# Mutating a minibinder against Streptomyces sigma-70

The target was RNA polymerase subunit sigma-70 from an unclassified Streptomyces, possibly a single domain of it.

Target sequence: MATGDDDGLLAVLDPDVMARSGAAVTTGAAAVARGASSYAHLAAAARPALVDGATGLVVLVDGRVERALAFTFVGGGRIALIDVTSDPGRLSQLNVTLPWFRN

Starting binder: MKISEEEIEFEVKILVRAIKRAKEKGEKELLTAIAFQLFLLLKESKDPELRKKIREAMKEVKQ

Computed backbone of the complex, before any changes:
């Protein structure tokens, strides 16, 4: 399998990780990594952030948060849950800070 | 919108420095978020040398 590109992300995901986006749920590290690949075109716009106090990533477009990922970690430091918010109404209600990066 | 290899390389340099700082401060959750961003940059880059640097940076996160 010529997919070694996923190994770095798979190493930080719990095997049973769950990604939630509205009613949609993706379960399993491989499936979550494949789903995350669909965001690769936004890579330069993504920034580590705090999302309502939780470590995550936000995608910034024209200075606006267009998408937010909030991570829940298990005791070994692996991601067990990713809460994806892309609804504009819900995004406006999130407390997003970028304590490590600007822009 | 098209991301240039130069933009990707710029972000990688920033993230490599951020990895060093996060390790010194013991910020394990930040290291994981950086790995996620590096994954996205790796998937976007077509430049073999830059892809190698991104993979090396992701390995540093695990250490």
């Amino acid at each position: 399998m010529a997919t070694g590109d996923d190994d770095g992300l798979l190493a930080v995901l719990d095997p049973d990780v769950m990604a939630r986006s509205g009613a949609a749920v993706t379960t399993g590290a491989a499936a979550v990594a494949r789903g995350a690949s669909s965001y690769a075109h936004l890579a330069a716009a993504a920034r580590p952030a705090l999302v309502d106090g939780a470590t995550g990533l936000v995608v910034l477009v024209d200075g606006r948060v267009e998408r937010a990922l909030a991570f829940t970690f298990v005791g070994g430091g692996r991601i067990a849950l990713i809460d994806v918010t892309s609804d504009p109404g819900r995004l406006s209600q999130l407390n997003v800070t970028l304590p490590w990066f600007r822009n | 919108m098209k991301i240039s290899e130069e933009e990707i390389e710029f972000e990688v340099k920033i993230l490599v420095r951020a990895i060093k700082r996060a390790k010194e401060k013991g910020e394990k959750e930040l290291l994981t978020a950086i790995a996620f961003q590096l994954f996205l940059l790796l998937k976007e880059s077509k430049d073999p040398e830059l892809r190698k640097k991104i993979r090396e940076a992701m390995k540093e996160v695990k250490q």

All structures and outcomes here were computational predictions, not laboratory measurements.

## 1. Position 30

Methionine in place of the binder's Leu30 left predicted affinity about unchanged. Leucine had rested against target Pro48 and Trp100, whereas methionine reached Pro99 and Phe101. One hydrophobic contact apparently substituted for another, and the starting design remained the parent.

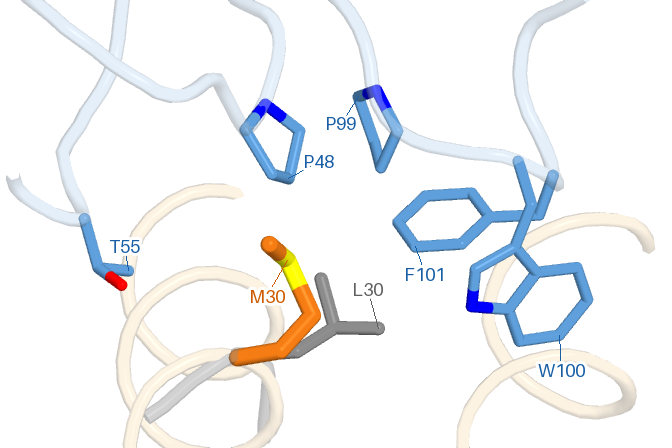
Methionine (orange) in place of binder Leu30 (gray), with target Pro48, Pro99, Trp100 and Phe101 (blue). These views use one predicted model apiece and draw its polar contacts as dashes; some don't hold up in repeat predictions, and the text doesn't count them.

## 2. Position 14

Tryptophan in place of Ile14 performed like the parent in silico and was not kept. The larger side chain, on the binder's first helix, exchanged target Phe101 for Pro48 and Arg102, while binder Leu15 also lost Phe101.

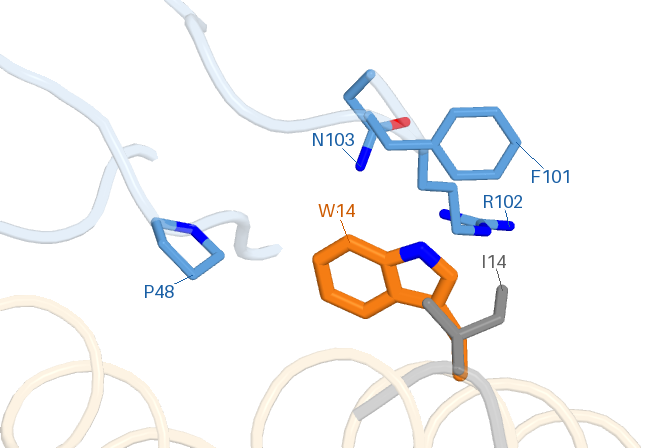
Tryptophan in place of binder Ile14, with target Pro48, Phe101 and Arg102.

## 3. Position 36

Asparagine in place of Phe36 was predicted to destabilize the complex severely, leaving no reliable binding arrangement. From the binder's second helix, phenylalanine had nestled among target Leu9, Ala36, Leu57, Leu69, Phe71 and Ile82. A small polar amide probably could not fill this oily pocket.

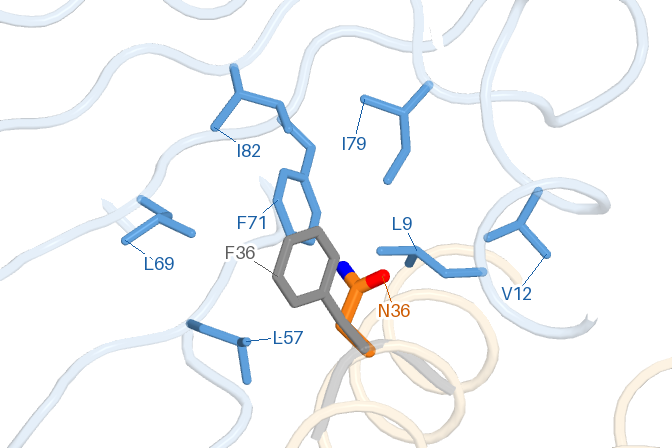
Asparagine in place of binder Phe36, overlaid on the parent's pose, with target Leu9, Leu57, Phe71 and Ile82.

## 4. Position 40

With glutamate in place of Leu40, expected affinity held level, and the parent stayed. Both side chains touched target Tyr39 and Ala40, with glutamate meeting Ala36 instead of Ala43. Tolerance of a charge suggested a partly exposed site.

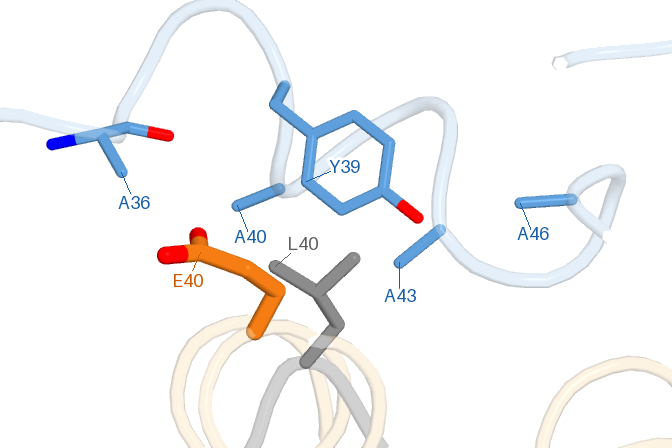
Glutamate in place of binder Leu40, with target Ala36, Tyr39, Ala40 and Ala43.

## 5. Position 21

Glutamate in place of Arg21 was expected to enhance affinity, and this mutant became the parent. Arginine had made no lasting target contact, but glutamate lay against target Trp100 and hydrogen-bonded to it. Binder Lys25 and Glu27 also met that ring, and binder Glu11 gained a salt bridge to target Arg102. A better hold on this target loop may have outweighed some lost contact with its Phe101.

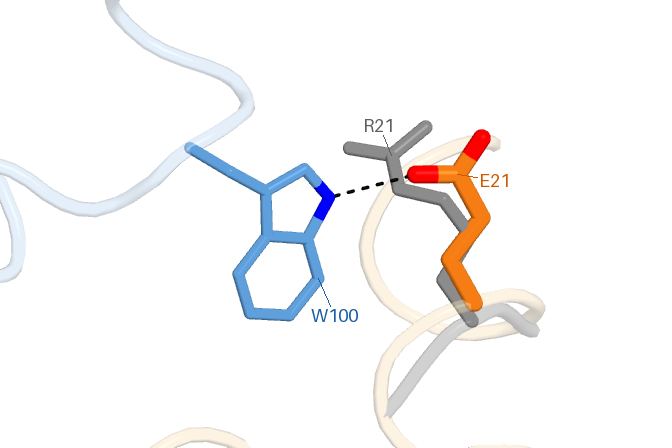
Glutamate in place of binder Arg21, with target Trp100.

## 6. Position 44

Asparagine in place of Glu44 made no appreciable difference in silico and was set aside. Glutamate had leaned on target Ala40, and asparagine hydrogen-bonded to that residue's backbone. Binder Gln37 meanwhile lost its bond to the backbone of target Ala43, perhaps cancelling the gain.

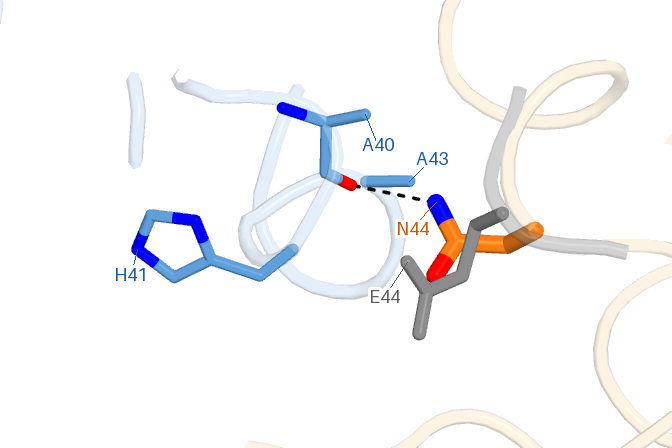
Asparagine in place of binder Glu44, with target Ala40, His41 and Ala43.

## 7. Position 11

The mutant with glutamine in place of Glu11 underperformed the parent in silico. Glutamate had formed salt bridges with target Arg47 and Arg102, whereas the neutral amide only grazed Ala44 and Arg47. Binder Glu21 and Lys25 also let go of target Trp100. Since the two side chains were similar in shape, charge was the likely difference.

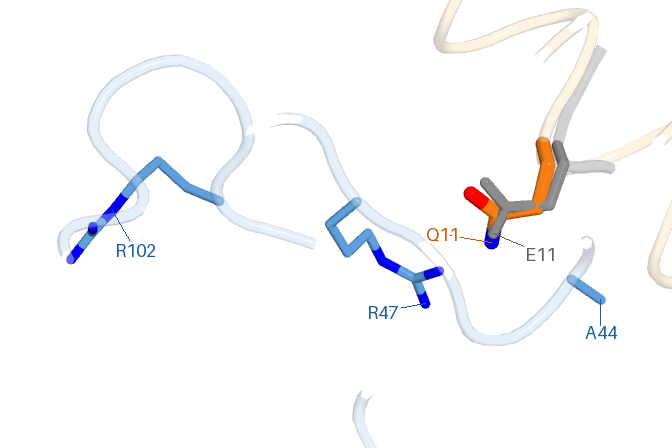
Glutamine in place of binder Glu11, with target Ala44, Arg47 and Arg102.

## 8. Position 39

Tryptophan in place of Phe39 was predicted to stabilize the complex and was carried forward. It preserved phenylalanine's contacts with target Asp6, Leu9, Ala33, Ala36 and Ser37, adding hydrogen bonds to Asp6 and the backbone of Asp5. An aromatic ring with a hydrogen-bond donor plausibly suited this border between nonpolar and acidic surface.

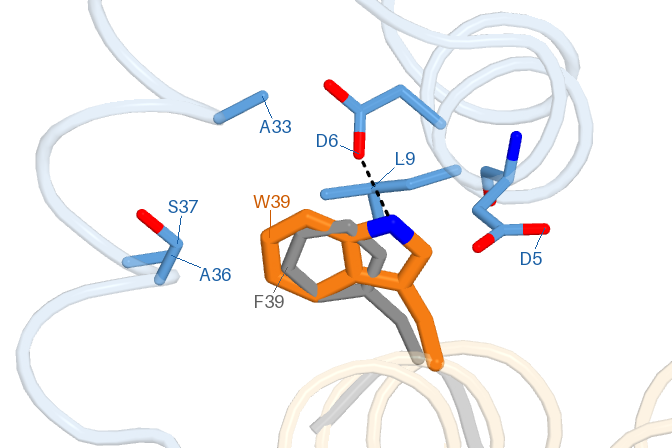
Tryptophan in place of binder Phe39, with target Asp5, Asp6, Leu9 and Ala36.

## 9. Position 36

Arginine in place of Phe36 was expected to reduce affinity sharply, and the mutant could not be placed on the target with confidence. The parent's ring had sat among target Leu9, Ala36, Leu57 and Phe71. Arginine offered bulk but, like asparagine, presumably put a polar group where hydrophobic packing was needed.

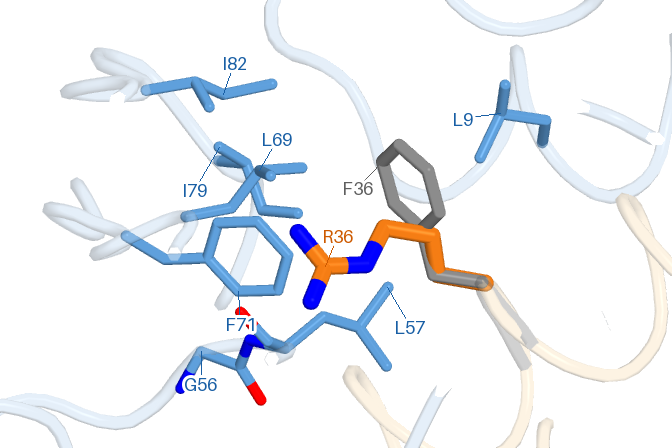
Arginine in place of binder Phe36, overlaid on the parent's pose, with target Leu9, Leu57 and Phe71.

## 10. Positions 25 and 30

Phenylalanine in place of Lys25, together with lysine in place of Leu30, underperformed by a wide margin in silico. Position 25 lost target Trp100, while position 30 kept it but lost Pro99 and Phe101. Binder Glu11 also lost its salt bridge to target Arg102. The grip on this loop seemed to loosen, though neither mutation could be blamed individually.

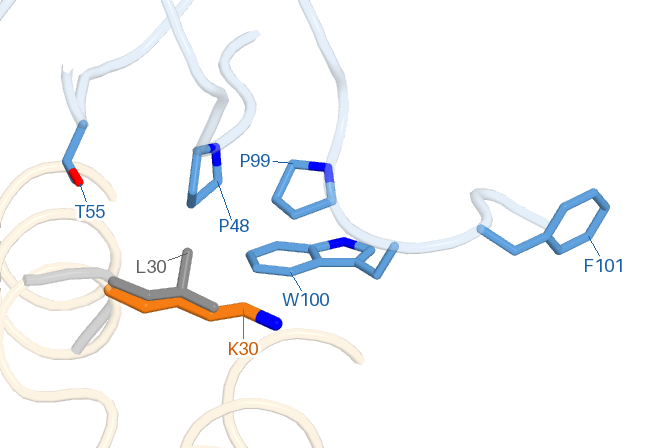
Lysine in place of binder Leu30, with target Pro99, Trp100 and Phe101.

## 11. Positions 11 and 37

Combining leucine in place of Glu11 with glutamate in place of Gln37 was predicted to destabilize the complex. Leucine retained contact with target Ala44 but could not pair with Arg47 or Arg102. Glutamate still touched target Ala46 but lacked glutamine's hydrogen bonds to the backbone of Ala43 and Ala46. Either loss could have contributed.

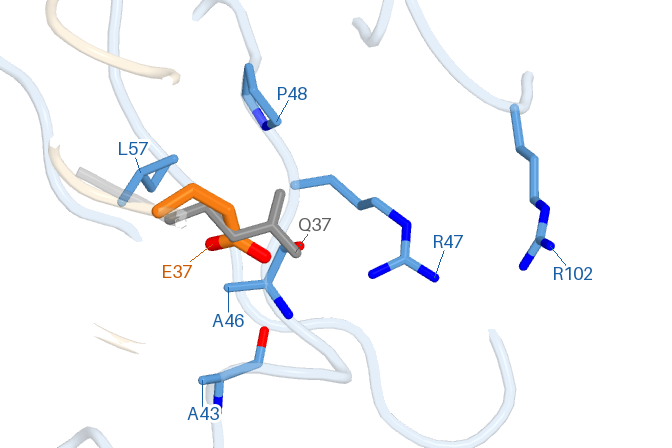
Glutamate in place of binder Gln37, with target Ala43, Ala46 and Arg47.

## 12. Positions 25 and 44

A mutant with arginine in place of Lys25 and alanine in place of Glu44 outperformed the parent in silico and succeeded it. Position 25 still touched target Trp100, and position 44 still touched target Ala40. Elsewhere, binder Leu15 regained target Phe101 and binder Phe36 regained target Leu69. The contacts did not clearly explain the gain or assign it to either mutation.

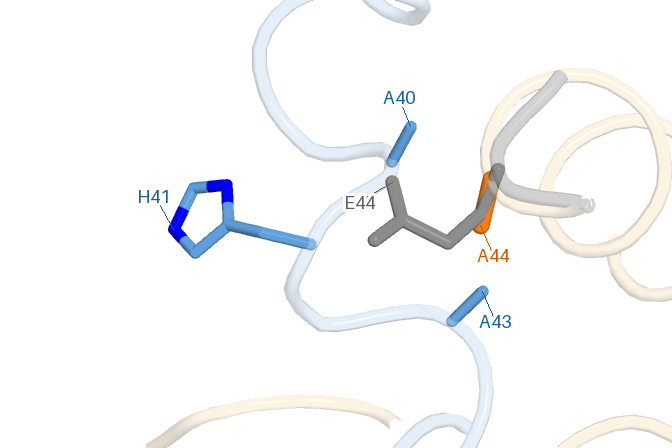
Alanine in place of binder Glu44, with target Ala40, His41 and Ala43.

## 13. Position 3

Predicted affinity scarcely moved with leucine in place of Ile3, so the parent was retained. In the binder's N-terminal loop, both isomers covered target Ala43 and Ala44. Leucine also reached His41, to no evident benefit.

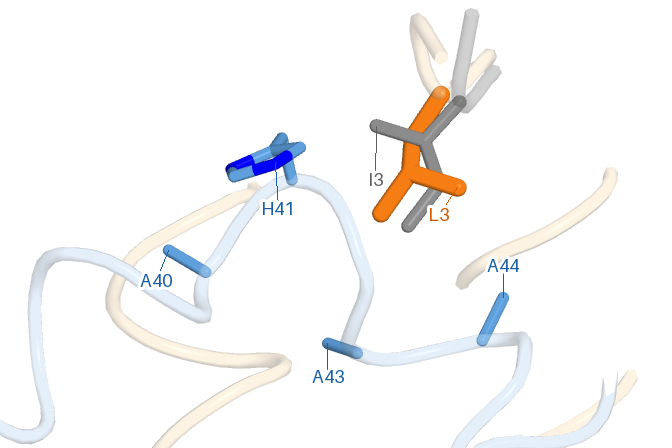
Leucine in place of binder Ile3, with target His41, Ala43 and Ala44.

## 14. Position 3

Phenylalanine in place of Ile3 was expected to enhance affinity and was adopted. Contact shifted from target Ala43 and Ala44 to Ala44 and Ala45, while binder Met1 gained target Leu42 and binder Leu41 gained target Ala44. A broad ring may have covered this alanine-rich surface better than either branched side chain.

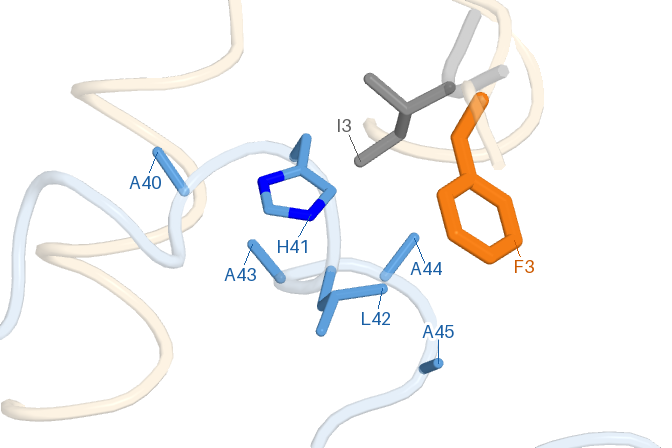
Phenylalanine in place of binder Ile3, with target Ala43, Ala44 and Ala45.

## 15. Position 37

Glutamate in place of Gln37, this time alone, matched the parent in silico and was not kept. It gave up the backbone hydrogen bonds to target Ala43 and Ala46 and rested against Ala46 and Pro48. Those bonds therefore looked dispensable, pointing to the loss of binder Glu11 as the likelier problem in mutant 11, although the parents differed.

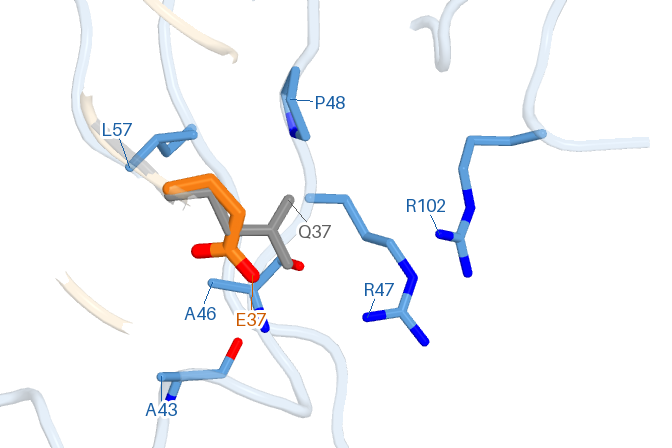
Glutamate in place of binder Gln37, with target Ala43, Ala46 and Pro48.

## 16. Position 32

Glutamine in place of Thr32 was predicted neither to stabilize nor to destabilize the complex, and the parent stood. Like threonine, it touched target Val12 and Phe73, but it traded contact with Ile79 for a hydrogen bond to the backbone of Gly77, apparently an even exchange.

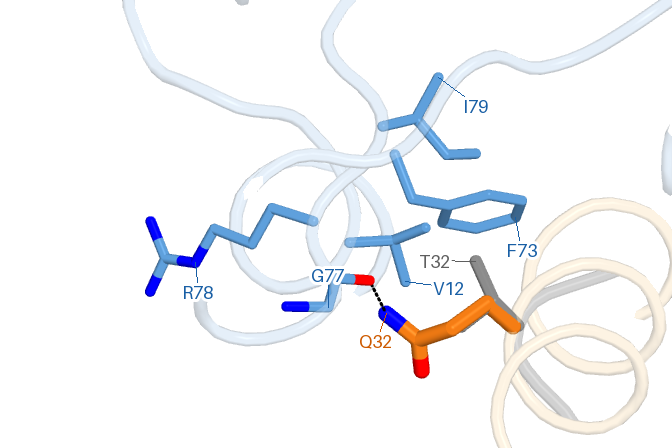
Glutamine in place of binder Thr32, with target Val12, Phe73, Gly77 and Ile79.

## 17. Positions 25 and 39

Lysine in place of Arg25 and phenylalanine in place of Trp39, both reversions, left expected affinity much the same and were not adopted. Lysine still met target Trp100, and phenylalanine kept tryptophan's packing without its hydrogen bond to the backbone of target Asp5. Neither arginine nor tryptophan seemed essential in this parent.

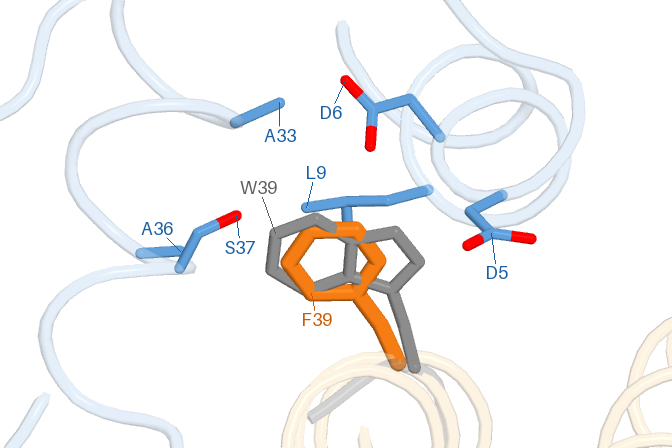
Phenylalanine in place of binder Trp39, with target Asp5, Asp6, Leu9 and Ala36.

## The resulting design

Mutant 14 was the best overall, carrying Phe3, Glu21, Arg25, Trp39 and Ala44. It far outperformed the starting binder in silico, with a confidently predicted interface.

Final binder: MKFSEEEIEFEVKILVRAIKEAKERGEKELLTAIAFQLWLLLKASKDPELRKKIREAMKEVKQ

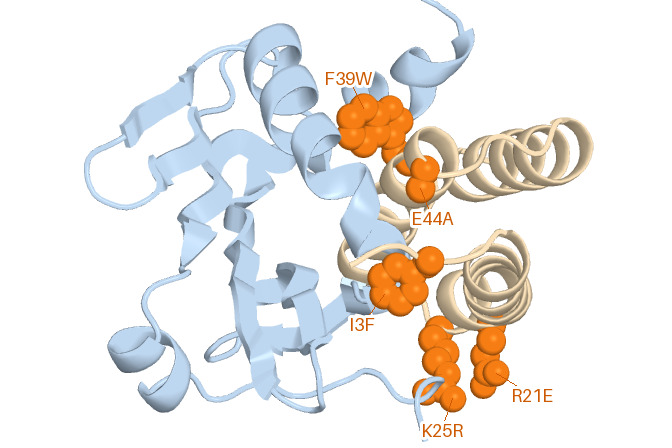
The final complex, with the target pale blue, the binder pale orange and the mutated side chains as orange spheres.

## What the predictions favored

The predictions favored a hydrophobic anchor, binder Phe36, in the pocket lined by target Leu9, Leu57, Phe71 and Ile82, and an acid, binder Glu11, facing target Arg47 and Arg102. They also favored covering the target's Pro99–Phe101 loop, using glutamate at binder position 21, lysine or arginine at 25, and leucine or methionine at 30.

Aromatic rings suited binder position 3, against the target's alanines, and position 39, where tryptophan's advantage over phenylalanine appeared to depend on context. Alanine sufficed at binder position 44, and positions 14, 32, 37 and 40 tolerated the single substitutions tried. The changes to avoid were a polar or charged side chain at binder position 36, loss of the charge at 11, and phenylalanine at 25 combined with lysine at 30.